# Nanobody variants against a Flavobacterium DUF6908 protein

Target, a DUF6908 domain-containing protein from an unclassified Flavobacterium: METLNTKSRTIFCALIERMGTLDYLKFTNEPMMPLVIEYLNLTISTRFGKGKLYSLCHYFKQNGDQMQDPEMCFIVVDNRTEANSDIDLVSIIPYMFQQALGGIYQESIRFENFKIAEINEKIQRDHTLFADFWLRNIFESGYLDEKM

Starting nanobody, numbered sequentially along the chain: QVQLVESGGGLVQAGGSLRLSCAASGRTESIFMMGWFRQAQGKEREFVATISFSVSITYYTNSVKGRFTISRDDATNTVYLQMNSLKPEDTAIYYCAAIVVDDDDSLNINNPDEYWGQGTQVTVSS

Predicted complex (target, then binder):
Amino acid sequence: METLNTKSRTIFCALIERMGTLDYLKFTNEPMMPLVIEYLNLTISTRFGKGKLYSLCHYFKQNGDQMQDPEMCFIVVDNRTEANSDIDLVSIIPYMFQQALGGIYQESIRFENFKIAEINEKIQRDHTLFADFWLRNIFESGYLDEKM
Amino acid sequence: QVQLVESGGGLVQAGGSLRLSCAASGRTESIFMMGWFRQAQGKEREFVATISFSVSITYYTNSVKGRFTISRDDATNTVYLQMNSLKPEDTAIYYCAAIVVDDDDSLNINNPDEYWGQGTQVTVSS
Repeated sequence: METLNTKSRTIFCALIERMGTLDYLKFTNEPMMPLVIEYLNLTISTRFGKGKLYSLCHYFKQNGDQMQDPEMCFIVVDNRTEANSDIDLVSIIPYMFQQALGGIYQESIRFENFKIAEINEKIQRDHTLFADFWLRNIFESGYLDEKM
Repeated sequence: QVQLVESGGGLVQAGGSLRLSCAASGRTESIFMMGWFRQAQGKEREFVATISFSVSITYYTNSVKGRFTISRDDATNTVYLQMNSLKPEDTAIYYCAAIVVDDDDSLNINNPDEYWGQGTQVTVSS
């Protein structure tokens, strides 16, 4: 079960920080696709600690419809404290990918009773690699710039 | 090591089409994904399209959706970018890139190697 790299974890934590107390935030970056982060209001137990579930989604318009391209879901285990704010205490583990074009839906982790039940390690590793690329692209495209 | 050789660039009128090719050689079994970036004069390099080799995920920058198609020939480890309905704003040097991760679980997935081609010029005239 792989976690995002240090740069990606830093970017994702910055997205969460922008949410503040909200469970949903939309980032606009015209002419780029809007980006939405959402806390899914679920906590699960992992071997690294308690994880909160988040969704990160790009939308584009096709014939007036908003389409996911892509959406990924993540387990965020944040073990940082006031005494230790090291980003190495954060684990961010992708578990779902979907893309409306092509009808792609992939789950790499299944949950049961608020715990991890099954892991497809090959798919989960591939989702982790893709998410590292995707978060780098999100950052480089300016979504975290102050002109939201 | 991975070597990337691009071809297919050139001059085309607006509304026309080009097909870029990128042939990968060397340690190709370790390629996780390949893609295209472009750099217009005076601008930073920007992402265009990518294809994941393992899960066949494709991903495009917004300005090329519906016009560009990335595809892969699994037998030859060649990635194509079919560019249709070209616009003057598509004028750039197009670079092929590959992200390489060893299949060995002991290797550092968090710091994969990146390989780049030399680039091919695409010029779209009005």

All structures and effects described here were computed, and none rests on a binding measurement.

## M to A at position 33, V to A at position 55

In the starting design, the first baseline, the binder's M33 (CDR1) lay against target F133, and its V55 (CDR2) against target Q106 and D126.

Shortening both was predicted to be severely damaging, and the baseline stayed. No reliable binding mode emerged. Lost nonpolar contact is a plausible cause, though neither edit was tested alone.

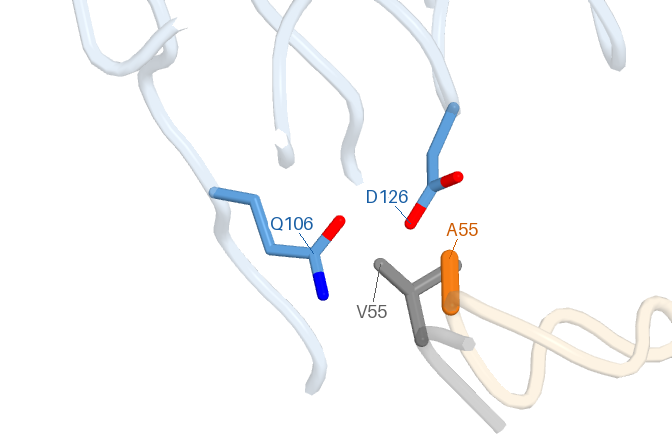
V to A at position 55 beside target Q106 and D126, with the old side chain gray, the new one orange and target residues blue. Throughout, dashed lines are the polar contacts of just the one model drawn; a bond that most other predictions lack is treated as absent in the text.

## S to D at position 54, D to F at position 113

The binder's S54 (CDR2) hydrogen-bonded to target D126, while D113 (CDR3) had no lasting contact.

This variant ranked worse and was dropped. D54 formed a salt bridge with target K122 but sat near the like-charged D126. F113 reached target F133, while binder I109 lost its hold on target E2, R125 and L129. Either charge repulsion or the CDR3 shift could have outweighed the gains.

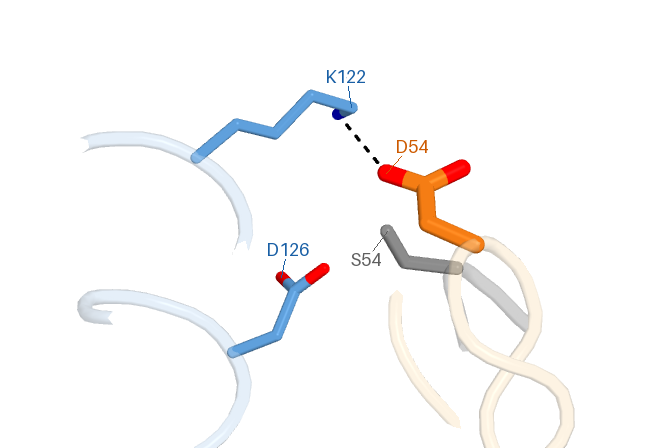
S to D at position 54, with target K122 and D126.

## S to Y at position 54, Y to M at position 59, I to L at position 109

Alongside S54's bond to target D126, binder Y59 (CDR2) hydrogen-bonded to target H58 and nestled among P70, F130, F133 and W134. Binder I109 (CDR3) touched target E2, R125 and L129.

The calculation disfavored the combination, leaving the baseline unchanged. Y54 rested on target K122, I123 and D126 without the hydrogen bond, M59 kept only F130 and W134, and L109 only E2. Thinner packing at 59 and 109 may have been the cost, but the edits cannot be separated.

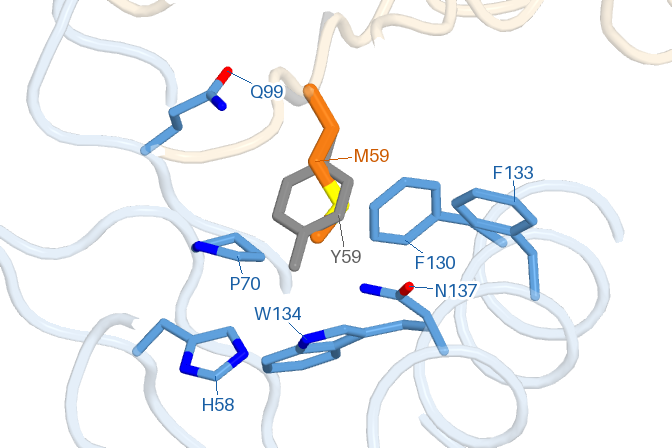
Y to M at position 59, with target residues including H58, P70, F130, F133 and W134.

## F to R at position 32

The binder's F32 (CDR1) leaned on target D126, L129 and F130.

Arginine was predicted to be advantageous, and this variant became the baseline. R32 kept the L129 contact and formed a salt bridge with D126, despite lying near the target's positive R125. Binder M33 also gained target L129, and V55 gained I123 and a backbone hydrogen bond to Q106. A long side chain with a charged tip probably suited this boundary between acidic and nonpolar surface.

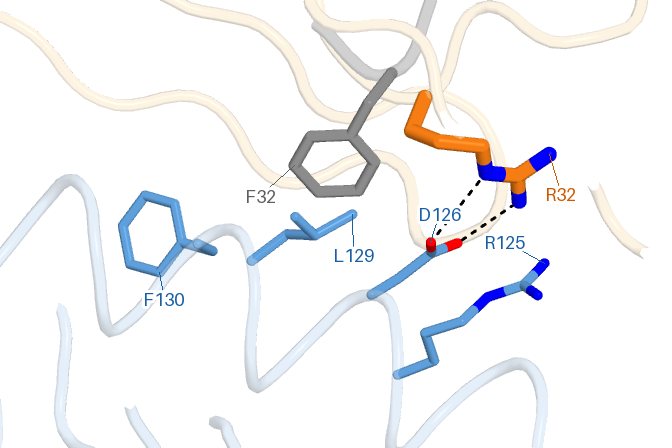
F to R at position 32, with target R125, D126, L129 and F130.

## S to T at position 52

The binder's S52 (CDR2) only grazed target D126.

Threonine was predicted to be tolerated, with no clear gain, and was not adopted. T52 packed and hydrogen-bonded against D126, and binder residues 54 and 55 gained backbone bonds to it. Binder Y59 lost a hydrogen bond to target N137, however, so the changes may have cancelled.

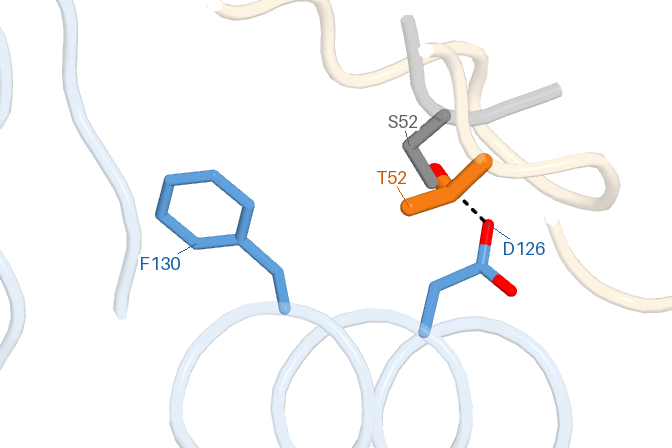
S to T at position 52, with target D126 and F130.

## V to S at position 55, I to T at position 109

Binder V55 touched target I123 and D126 and made a backbone bond to Q106. Binder I109 covered target E2, R125 and L129.

The pair ranked far worse and was discarded. S55 added hydrogen bonds to D126 but left I123, while T109 merely brushed E2 and R125. The smaller, polar threonine may have left L129 poorly covered, although its share of the loss was not isolated.

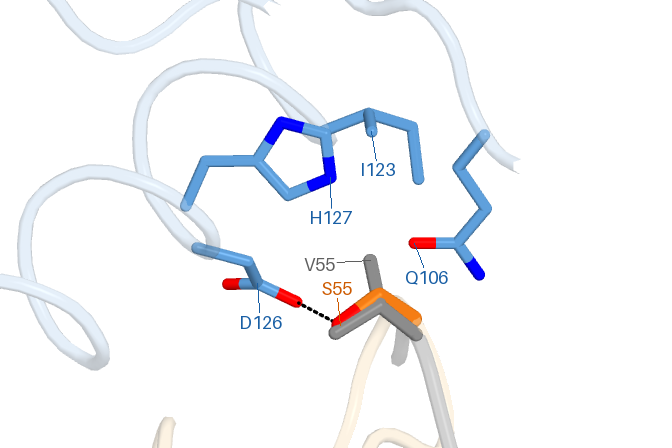
V to S at position 55, with target Q106, I123, D126 and H127.

## I to V at position 57

The binder's I57 (CDR2) sat against the rings of target F97 and F130.

Removing one methyl group was predicted to destabilize the complex greatly, so isoleucine stayed. V57 still met F97 but no longer F130, and binder V55 lost its packing on target D126. The full length of isoleucine seemed necessary to span both rings and seat the loop.

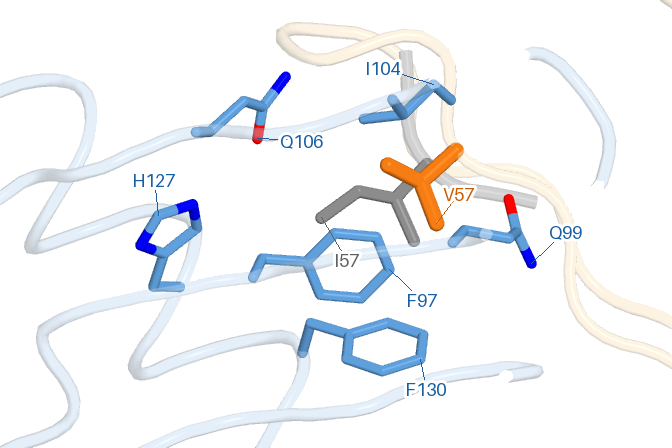
I to V at position 57, with target residues including F97, H127 and F130.

## M to K at position 33, Y to R at position 59

Binder M33 lay across target L129, F130 and F133. Binder Y59 contacted target P70, F130, F133 and W134 and hydrogen-bonded to N137.

The calculation strongly disfavored this variant, and the baseline held. The binder could not be placed with confidence. Both edits put charge against a largely nonpolar patch, where shedding water would probably be costly.

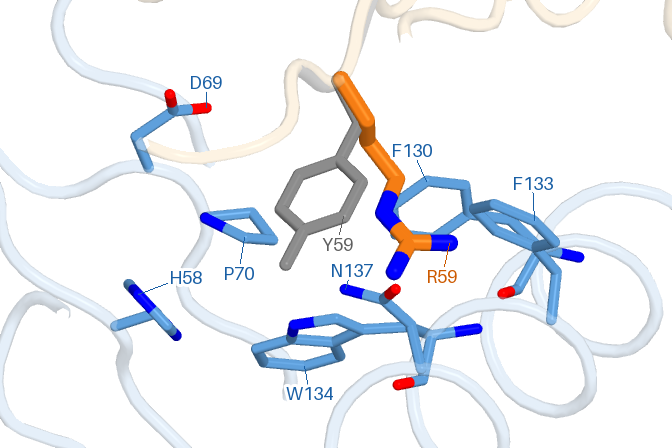
Y to R at position 59, laid onto the earlier design's pose, with target residues including P70, F130, F133 and W134.

## Y to K at position 59

This time only binder Y59, with its ring among target P70, F130, F133 and W134, was replaced.

Lysine was predicted to be highly damaging and was not kept. Again there was no trustworthy pose, so this edit alone was enough to upset the model. Every variant replacing Y59 fared worse, which suggested that the aromatic cluster preferred a ring to a flexible chain.

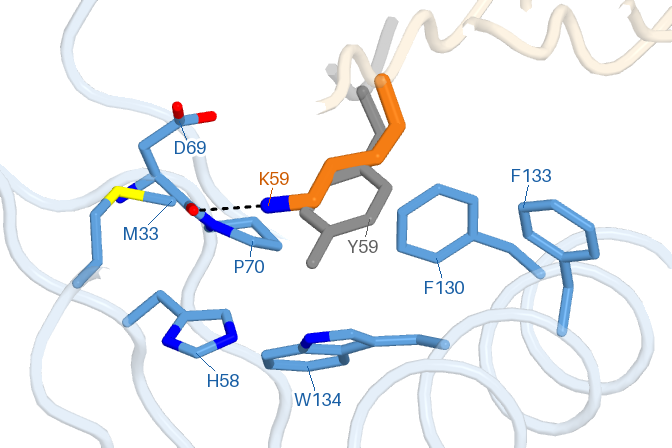
Y to K at position 59, with target residues including H58, P70, F130, F133 and W134.

## S to T at position 52, S to D at position 54

In the baseline, binder S52 scarcely reached target D126, and S54 hydrogen-bonded to it.

Together the edits were predicted to stabilize the complex, and both entered the baseline. T52 hydrogen-bonded to D126. D54 formed a salt bridge with target R125 and a backbone bond to D126, despite their like charges.

Since T52 alone had been neutral, the gain probably came from D54 or from the pairing. The earlier, disfavored D54 variant had bridged to target K122 instead, carried F113, and lacked R32 and T52, so context apparently mattered.

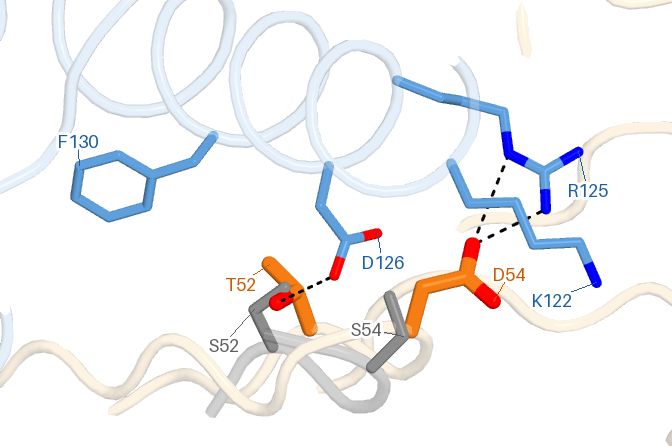
S to D at position 54 and S to T at position 52, with target K122, R125, D126 and F130.

## R to E at position 32

Binder R32 now rested on target L129 near R125, no longer bridging to D126.

Reversing its charge ranked much worse, and arginine was retained. E32 kept L129 and gained a salt bridge to R125, but it lay near the acidic D126, and binder D54 lost its own bridge to R125. The glutamate probably competed for a partner already in use while crowding negative charge around D126.

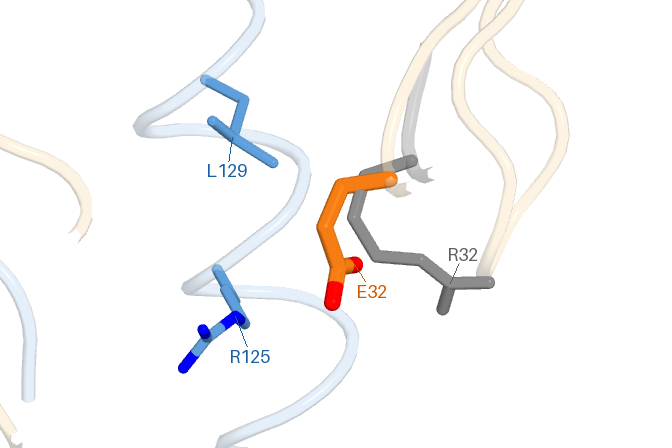
R to E at position 32, with target R125 and L129.

## L to D at position 107

The binder's L107 (CDR3) had no persistent contact with the target.

The calculation was indifferent to aspartate, and the baseline remained. D107 made no steady contact either, consistent with a position outside the interface.

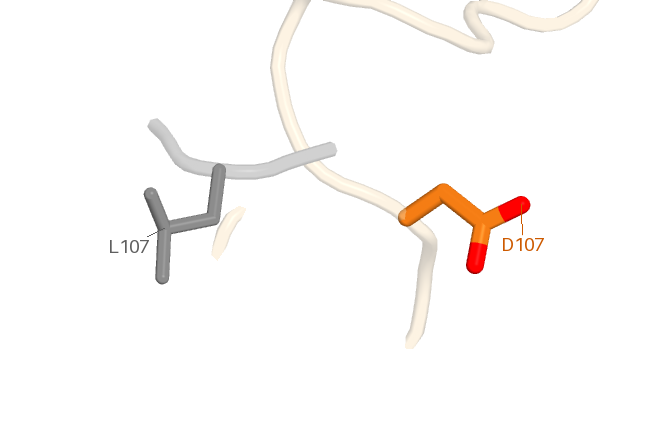
L to D at position 107, with the old binder laid onto the new pose and no target residue close enough to draw.

## V to P at position 55, D to Y at position 103, L to F at position 107

Binder V55 packed against target I123 and D126, with a backbone bond to the latter. In CDR3, D103 formed a salt bridge with target R125, while L107 had no stable partner.

Predicted to be very damaging, the set was rejected. It gave no dependable pose. Proline lacks a backbone NH and could have disrupted the bonding to D126, but the two new aromatic residues may also have contributed.

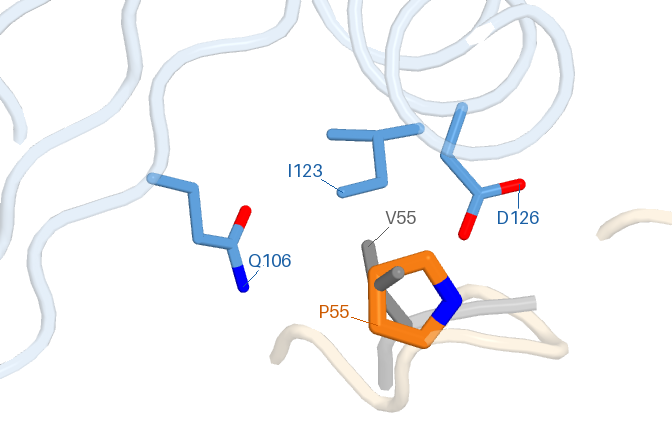
V to P at position 55, laid onto the earlier design's pose, with target Q106, I123 and D126.

## D to Q at position 103

This edit removed the charge from binder D103, a salt-bridge partner of target R125.

The variant ranked about level with the baseline and was not carried forward. Q103 made only glancing contact with R125. The bridge therefore seemed to add little, perhaps because binder D54 also paired with that arginine.

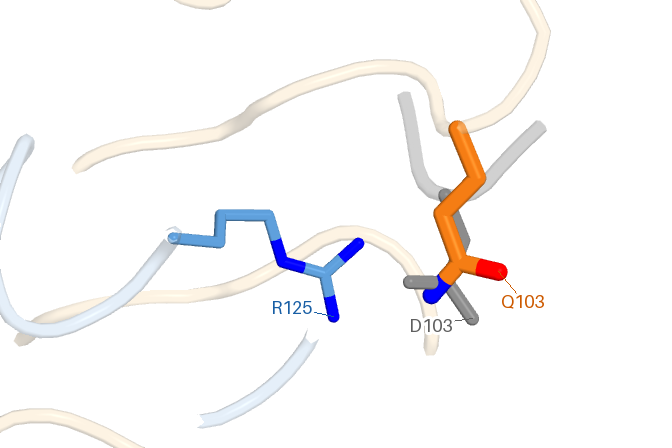
D to Q at position 103, with target R125.

## E to D at position 29, M to V at position 34, V to S at position 55

Binder E29 and M34 (CDR1) had no steady target contacts. V55 lay against target I123 and D126, its backbone bonded to D126.

The calculation favored this variant, which became the baseline. D29 and V34 stayed out of contact. S55 kept the packing and backbone bond, added a side-chain hydrogen bond to D126, and made a backbone bond to target Q106. Elsewhere, binder V101 regained target L129, while E114 lost its salt bridge to target R136.

The serine hydroxyl is a plausible source of the gain, though indirect effects of the CDR1 edits cannot be excluded. Serine had earlier fared badly alongside T109, in a design lacking T52 and D54, so either its companion edit or its surroundings may have made the difference.

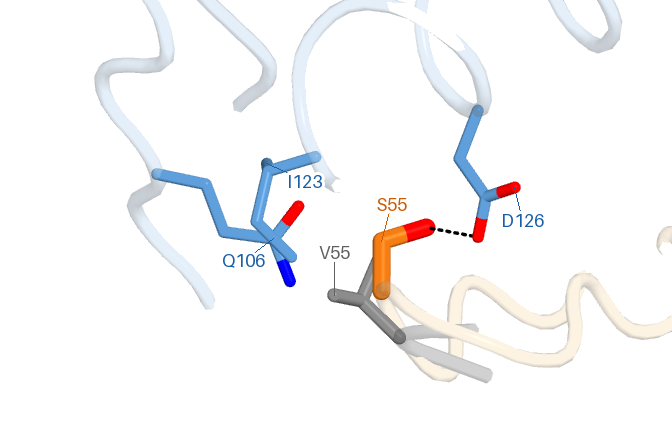
V to S at position 55, with target Q106, I123 and D126.

## The final design

The best design overall ranked far better than the start and had a confidently predicted interface. It carried D29, R32, V34, T52, D54 and S55.

Final sequence: QVQLVESGGGLVQAGGSLRLSCAASGRTDSIRMVGWFRQAQGKEREFVATITFDSSITYYTNSVKGRFTISRDDATNTVYLQMNSLKPEDTAIYYCAAIVVDDDDSLNINNPDEYWGQGTQVTVSS

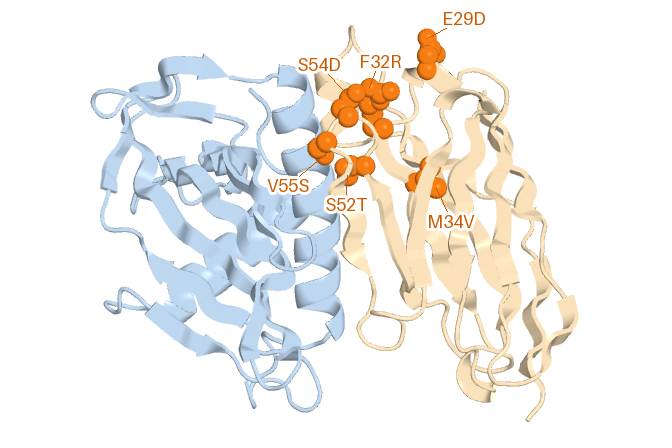
The final complex, with the target pale blue, the binder pale orange and side chains that differ from the start as orange spheres.

## What the target wants from a binder

The predictions favored nonpolar cover for the target's helical face at L129, F130 and F133 and for nearby F97 and P70. On the binder, that meant an aromatic Y59 and the full reach of I57. M33 and I109 also looked worth keeping, although they were only changed alongside other edits.

Around target R125 and D126, the calculation preferred R32 together with small polar residues in CDR2: T52, D54 and S55. These offered hydrogen bonds to D126 and a countercharge for R125, and the CDR2 edits were favored only in combinations. Binder positions 103 and 107 tolerated the polar replacements tried.

The predictions argued against shortening I57, placing positive charge at 59 or an acid at 32, and, less certainly, proline at 55. A new salt bridge was not enough when it displaced an existing one or came with lost packing.